# Substitutions in a minibinder against 4a-hydroxytetrahydrobiopterin dehydratase

The target was 4a-hydroxytetrahydrobiopterin dehydratase from unclassified Acidobacteriota.

Target sequence: MVDDALRGKVSSELPGWVLDREELVGQWRFADFAAALAAAVRVGALAERADHHPDMRIGWGKLEVRLTTHSAKALTLRDVELAGKVSRALNPPNA

Starting binder sequence: MRLARMLYQVVALIKKGAKTMPPREFKRFLLQMQGAVKGTLEIVEEFKNPKKKRASKRALKAVEKEAKKNIRILRKLLQ

Modelled complex:
């Protein structure tokens, strides 16, 4: 279970992201597949810089990003920090 | 999906878009991709510094290969 301090940080700093057990989930909508792929490339570059890699699903006009720390089997500050960078690059997730 | 595979898919989409997308929409897409790919190459250059090793050398080589291919194609199409 995500501790109260980390949960508070998510709610105050990561609008549009959803806590699903130990994962932070963000979803974005775009006009088409090309726009979703462009966004995914931007997220991938941020992930490589952070050496922390989300799971991503790219579809027609949709991008889903899921962040967790597998080695910890839990959400960690690394996930919250990368999610923040993604929000600044793509705007906060839609829903 | 790792970044190198996404960059490979961008090449395929560029080739398809050249045949199927309206010219203004296609140019906007190319400019978006150029920005993203240039940003990726900057990250690769950061990790060539011996004092700033973080990512796997094999993963970075794959990313660099695909990013350079993208840049070559994008430069031709945006001239």
């Amino acid at each position: 279970m995500v501790d109260d301090a980390l949960r508070g940080k998510v709610s105050s700093e990561l609008p549009g992201w959803v806590l699903d057990r130990e994962e932070l989930v963000g979803q974005w909508r775009f006009a088409d597949f090309a726009a979703a792929l462009a966004a995914a490339v931007r997220v991938g570059a941020l992930a490589e810089r952070a050496d922390h890699h989300p799971d991503m699903r790219i579809g027609w006009g949709k991008l889903e990003v899921r962040l967790t720390t597998h080695s910890a089997k839990a959400l960690t500050l690394r996930d919250v920090e990368l999610a923040g960078k993604v929000s600044r690059a793509l705007n906060p997730p839609n829903a | 999906m790792r970044l190198a595979r996404m960059l490979y898919q961008v090449v395929a989409l560029i080739k398809k878009g050249a045949k199927t997308m309206p010219p203004r929409e296609f140019k906007r897409f190319l400019l978006q991709m150029q920005g993203a790919v240039k940003g990726t190459l900057e990250i690769v250059e950061e990790f060539k510094n011996p004092k700033k090793k973080r990512a796997s050398k094999r993963a970075l080589k794959a990313v660099e290969k695909e990013a350079k291919k993208n840049i070559r194609i994008l430069r031709k199409l945006l001239q």

All structures and effects on binding described here were computed, not measured, and each outcome reflects a prediction model's assessment of the interface.

## L74S

L74, in the binder's third helix, made no steady contact with the target. With serine there, the mutant ranked worse than the starting design, which remained the reference, the best design so far. It could not be placed on the target with confidence. Leucines often hold helices together, so a small polar replacement may have loosened the binder's own fold.

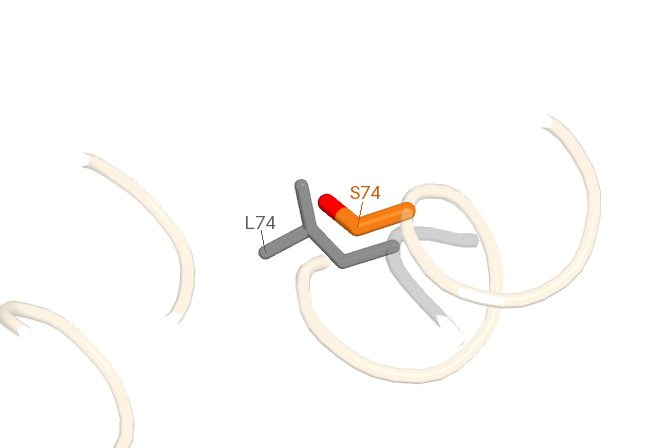
L74S laid onto the reference pose, with the old side chain gray and the new one orange; target residues, blue in close-ups, are too distant to appear. Here and below, any dashes link polar atoms that lie close in one sampled model; the text follows the consensus of the predictions, so the two can differ.

## E46Q

In the binder's second helix, E46 formed a salt bridge with target R49. Glutamine, similar in size but uncharged, left the ranking about the same and was not adopted. Q46 had no steady target contact, which suggested that the salt bridge had contributed little. Exposed charge pairs compete with water and are often dispensable.

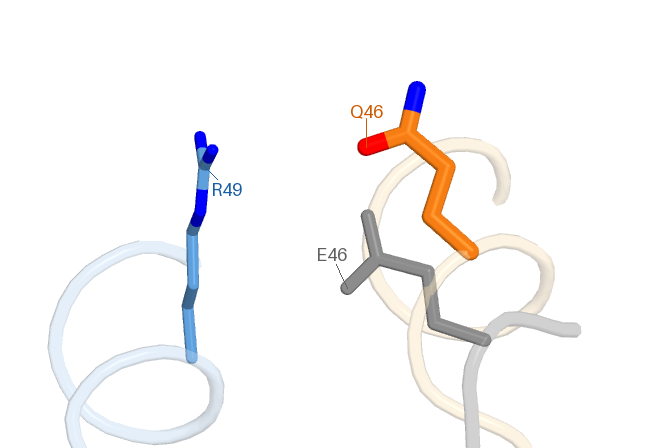
E46Q with target R49.

## I43D

One turn earlier, binder I43 packed against target A45 and R49. Substituting aspartate weakened the modelled interaction, and the reference was kept. No reliable pose emerged. In this background, the chance of pairing with an arginine apparently did not make up for the loss of nonpolar packing.

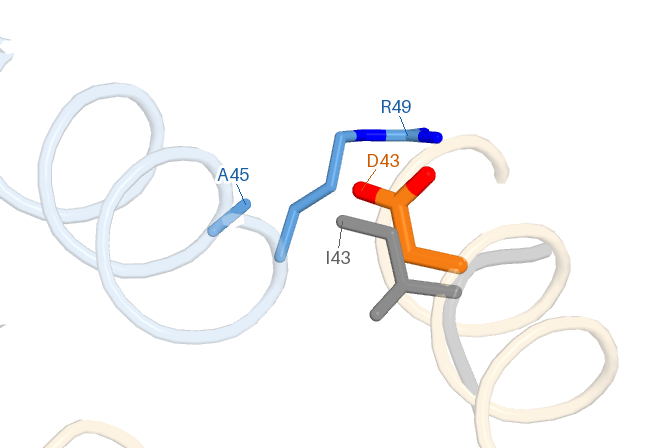
I43D overlaid on the reference pose, with target A45 and R49.

## M6L

M6, in the binder's first helix, lay against target L37, A40 and M56. The leucine mutant ranked better and became the reference. L6 packed on target A40 and V41, while binder R2 gained a hydrogen bond to target H53. Leucine is just as nonpolar as methionine but less flexible, and it may have fitted this hydrophobic face of the target helix more snugly.

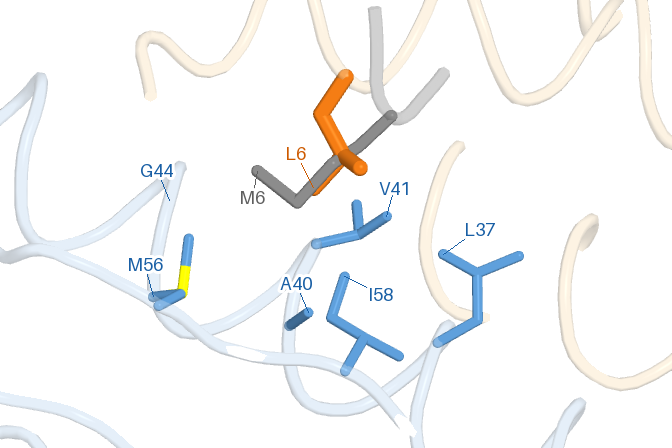
M6L among target L37, A40, V41, G44, M56 and I58.

## R2S

Near the binder's N terminus, R2 formed a salt bridge with target E48 and both packed against and hydrogen-bonded to target H53. The modelled interaction got weaker with serine, so arginine stayed. S2 held no steady contact with the target, probably because it lacked both the reach and the positive charge that suited this polar patch.

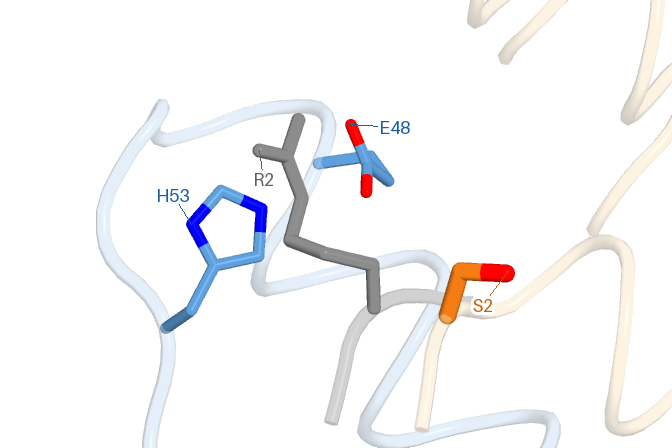
R2S with target E48 and H53.

## G39S

G39, in the binder's second helix, had no persistent contact with the target. Changing it to serine made no appreciable difference to the ranking, and the reference stood. S39 did not engage the target either, so the position seemed to have spare room that a small side chain could occupy without benefit.

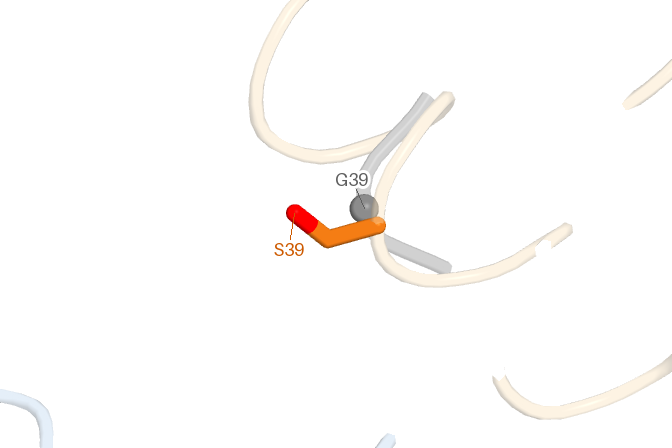
G39S, with no target residue near enough to be drawn.

## K48P

Binder K48 sat in the loop after the second helix, without a steady target contact. Proline made the modelled interaction far stronger, and this mutant took over as the reference.

P48 itself only grazed target R49, but contacts shifted across the interface. Binder M33 gained packing on target A34, binder T40 on target V41, and binder I43 on target L46. Meanwhile, binder L3 and A36 lost contact with target V41, and binder R2 lost its salt bridge to target E48. Because proline restricts the backbone, a plausible explanation was that it fixed the loop in a shape that seated the second helix better.

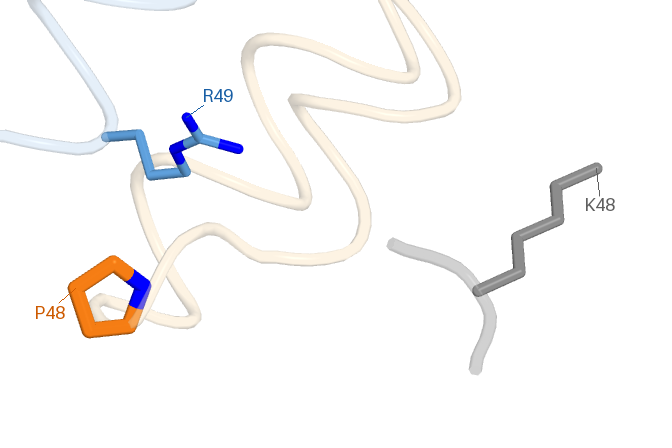
K48P with target R49, the previous binder laid onto the new pose.

## I43D in the M6L+K48P background

In the new reference, binder I43 packed on target A45, L46 and R49. This time the aspartate mutant ranked about level with the reference, and it was not carried forward.

D43 stayed against target A45 and R49 and formed a salt bridge with the arginine, while binder E46 lost its own bridge to that residue. Binder A36, G39 and T40 gained target contacts, and binder R2 let go of target H53. The improved background may have held the pose well enough to trade packing for a charge pair. The effect of a substitution thus depended on the sequence around it.

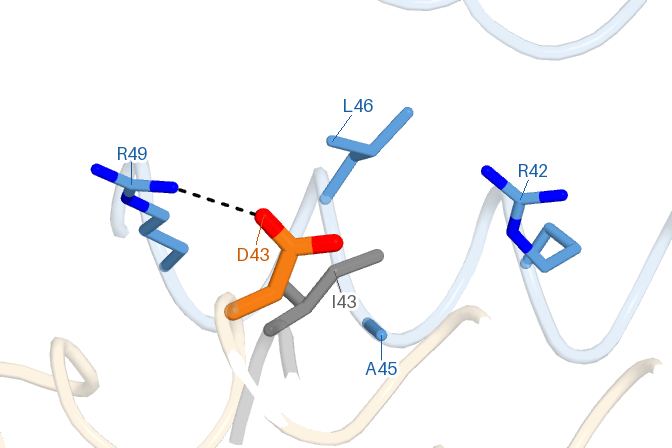
I43D with target R42, A45, L46 and R49.

## L6V

Binder L6 rested on target A40 and V41. With valine, the mutant ranked far worse, and leucine was retained. V6 barely reached target V41, and binder L3 lost its packing and backbone hydrogen bond with target E48. Valine is shorter than leucine or methionine and less favorable in a helix. Nonpolar character alone was apparently insufficient without the length to reach the target.

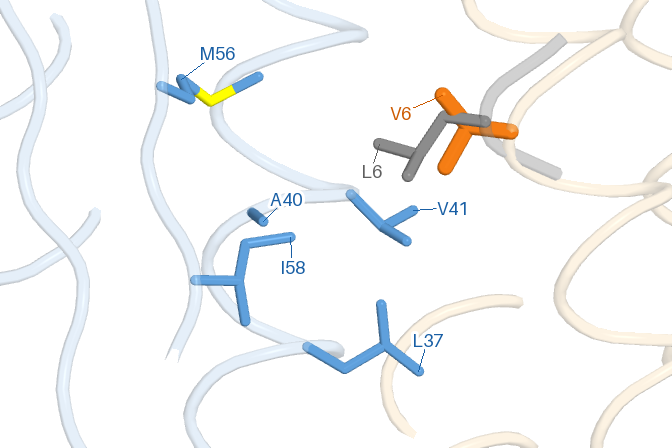
L6V among target L37, A40, V41, M56 and I58.

## P48Y

P48, in the binder's loop, touched target R49 only lightly. Tyrosine left the modelled interaction far weaker, with no confident pose, so proline stayed. An aromatic ring can stack against arginine, but neither tyrosine nor the original lysine restrains the backbone as proline does. This supported the idea that position 48 acted mainly through loop shape.

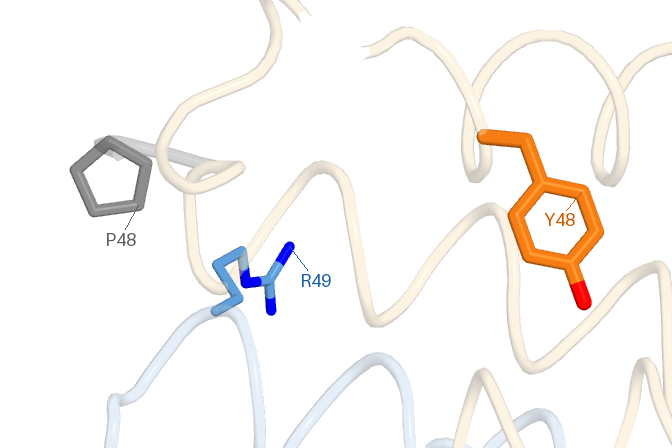
P48Y superimposed on the reference pose, with target R49.

## T40D

From the binder's second helix, T40 packed against target V41. The aspartate mutant ranked far below the reference and was dropped. Its position on the target could not be predicted reliably. Threonine offers a methyl group to a nonpolar neighbor, whereas aspartate would probably have pressed a charge against the valine, at the cost of shedding its bound water.

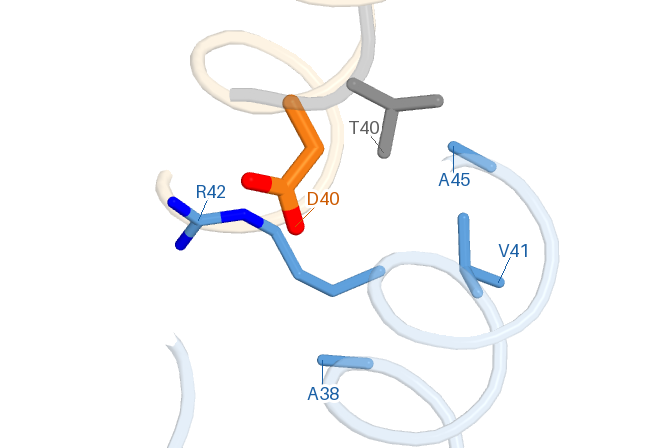
T40D laid onto the reference pose, with target A38, V41, R42 and A45.

## L7R

L7 contacted the same target V41 from the binder's first helix. On substitution with arginine, the modelled interaction became much weaker, and the reference was unchanged. Again there was no dependable pose. A long side chain with a polar tip was probably a poor match for a close-packed, hydrophobic part of the interface.

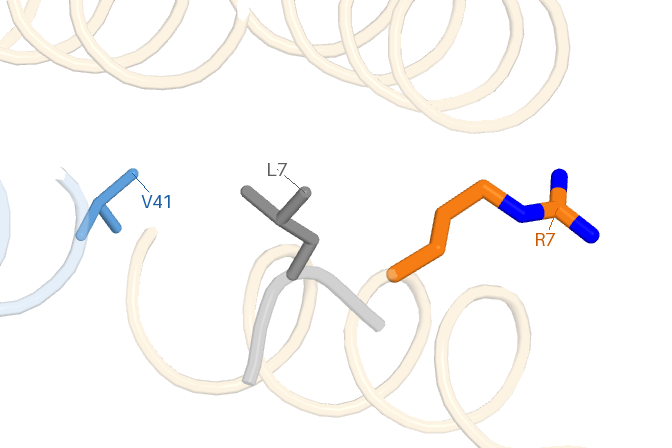
L7R overlaid on the reference pose, with target V41.

## A36I

A36, in the binder's second helix, lay against target A38. Isoleucine gave a far worse ranking and was not kept. I36 packed on both target A38 and V41, but binder F29 lost target L37, binder Q32 lost target A34, and binder L3 lost its packing on target E48. Although new contacts appeared elsewhere, the larger side chain may have acted as a wedge where alanine had allowed a close approach.

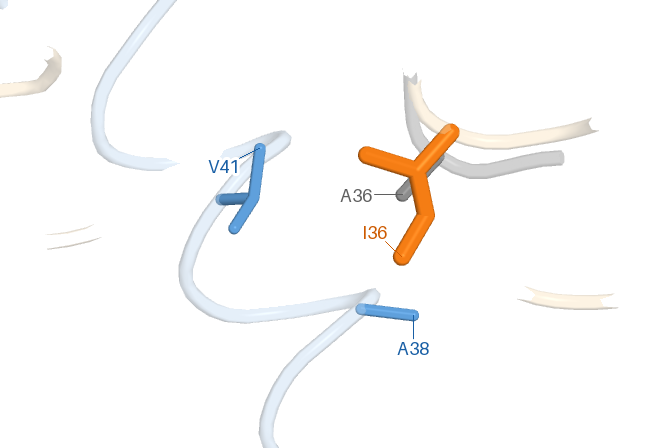
A36I with target A38 and V41.

## M33L

Binder M33, also in the second helix, spread across target A34, L37 and A38. Here leucine weakened the modelled interaction, and methionine was retained. L33 touched only target L37. At the N terminus, binder R2 lost target H53 while binder M1 gained a backbone hydrogen bond to it. The flexible, unbranched methionine probably covered this patch better, so the exchange that had helped at position 6 did not transfer.

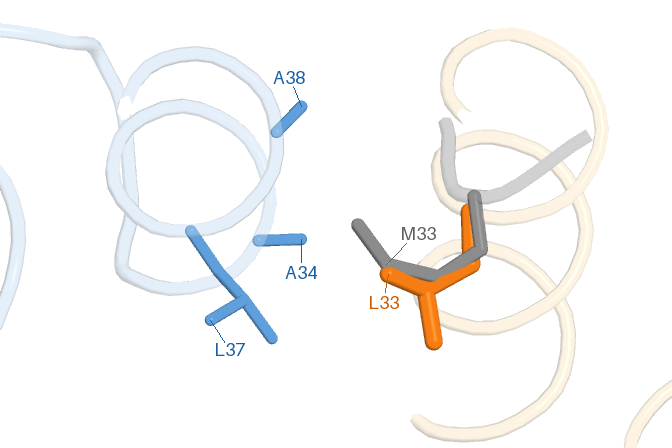
M33L with target A34, L37 and A38.

## L30A

L30 belonged to the binder's second helix but made no steady target contact. Trimming it to alanine produced a mutant that ranked much worse, so the reference held. A30 had no target contact either, yet binder M33 lost target A34, binder T40 lost target V41, and binder I43 lost target L46. These were the very contacts gained with K48P, suggesting that L30 helped position the helix through packing within the binder.

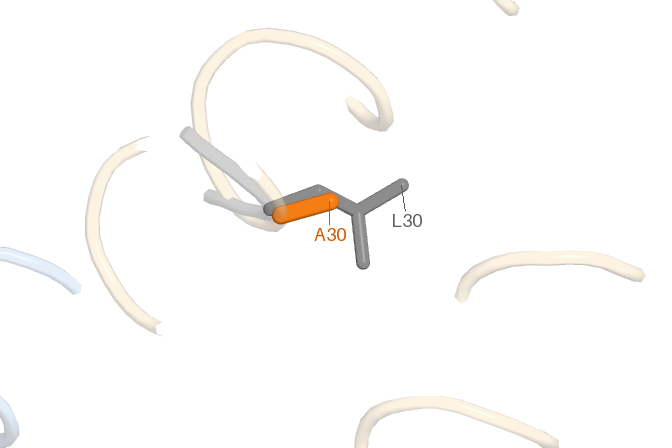
L30A, with no target residue close enough to be shown.

## L7Y

Binder L7, still resting on target V41, was next changed to tyrosine. The modelled interaction was far weaker, and leucine stayed. Y7 packed on target V41 and hydrogen-bonded to its backbone, but binder R2 lost target H53 and binder L3 lost its backbone hydrogen bond to target E48. Like arginine, tyrosine was probably too large for the site, and its new hydrogen bond did not appear to offset the disturbance nearby.

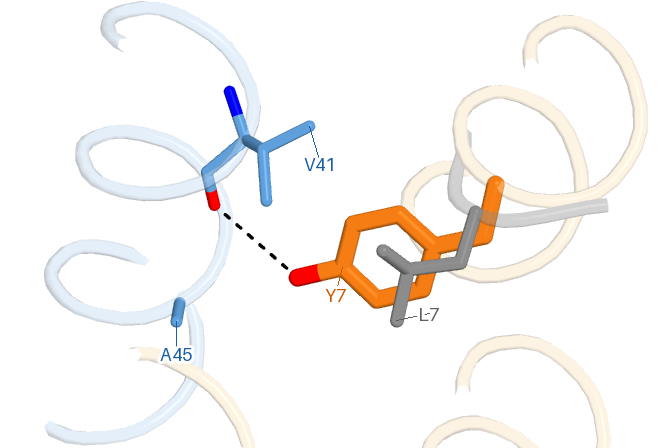
L7Y with target V41 and A45.

## K52A

K52, in the binder's third helix, packed on target E48 and formed salt bridges with target E48 and D51. The alanine mutant ranked better and became the reference.

A52 only brushed target E48, and binder R2 recovered its salt bridge to that glutamate. Binder A36 regained target V41, while binder T40 shifted from target V41 to A45. The lysine may have competed with R2 or hindered the seating of the second helix. Either way, its salt bridges had not made it the preferred residue.

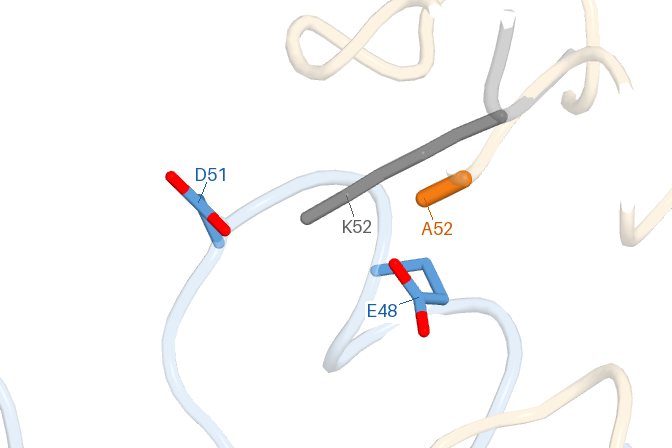
K52A with target E48 and D51.

## G39K

By now, binder G39 made glancing contact with target R42. Lysine left the modelled interaction essentially unchanged and was not adopted. K39 packed on target R42, and binder P48 gained contact with target D51. The added packing may have been offset by bringing like charges together, or, as the serine mutant had suggested, this position may simply have mattered little.

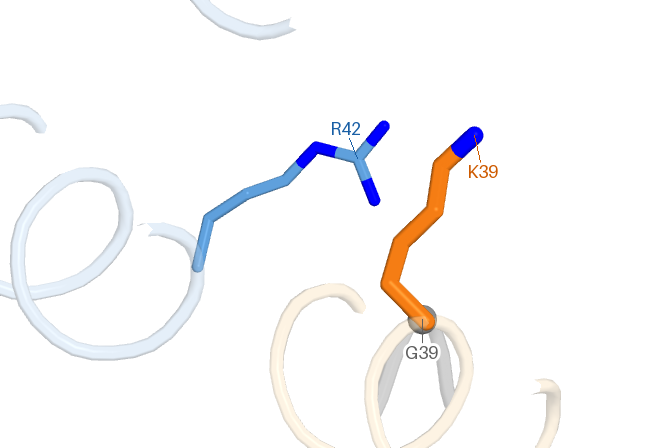
G39K with target R42.

## R28A

R28, in the binder's second helix, had no lasting contact with the target. With alanine, the ranking was about the same, and the reference was kept. A28 made no steady contact either. Unlike L30 and L74, this arginine seemed dispensable, as would be expected of a side chain facing solvent.

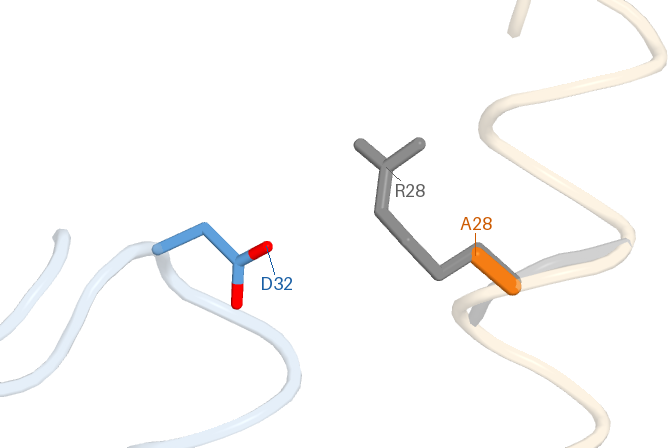
R28A with target D32.

## The final design

The best design was M6L+K48P+K52A. It ranked far better than the start, and its interface was predicted with confidence.

Final binder sequence: MRLARLLYQVVALIKKGAKTMPPREFKRFLLQMQGAVKGTLEIVEEFPNPKAKRASKRALKAVEKEAKKNIRILRKLLQ

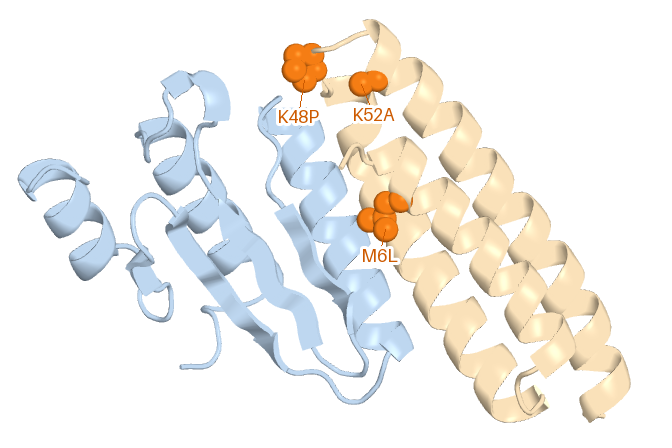
The final complex, with the target pale blue, the binder pale orange and the side chains that differ from the start as orange spheres.

## What the predictions favored for this target

The interface centered on the largely nonpolar helical face running from target F33 to L46. The binder's first helix covered it with L3, L6, L7, V10 and L13, and the second with F29, Q32, M33, A36, T40 and I43, followed by F47 in the loop. Among the residues tested, the predictions favored leucine at binder positions 6 and 7, flexible methionine at 33, small alanine at 36 and uncharged threonine at 40. Changes to avoid were placing charge against target V41, adding bulk at binder positions 7 or 36, and shortening position 6 to valine.

At the polar edge, the predictions favored a long, positive side chain at binder position 2, reaching target E48 and H53, together with alanine rather than lysine at 52. Salt bridges to target R49 brought no clear predicted benefit, and aspartate at binder position 43 was tolerated only in the improved background. Binder positions 28, 39 and 46 accepted the substitutions tried.

Residues with little or no target contact also counted. The predictions favored proline at binder position 48 and leucine at 30 and 74, probably because they held the binder in a shape that matched the target helix.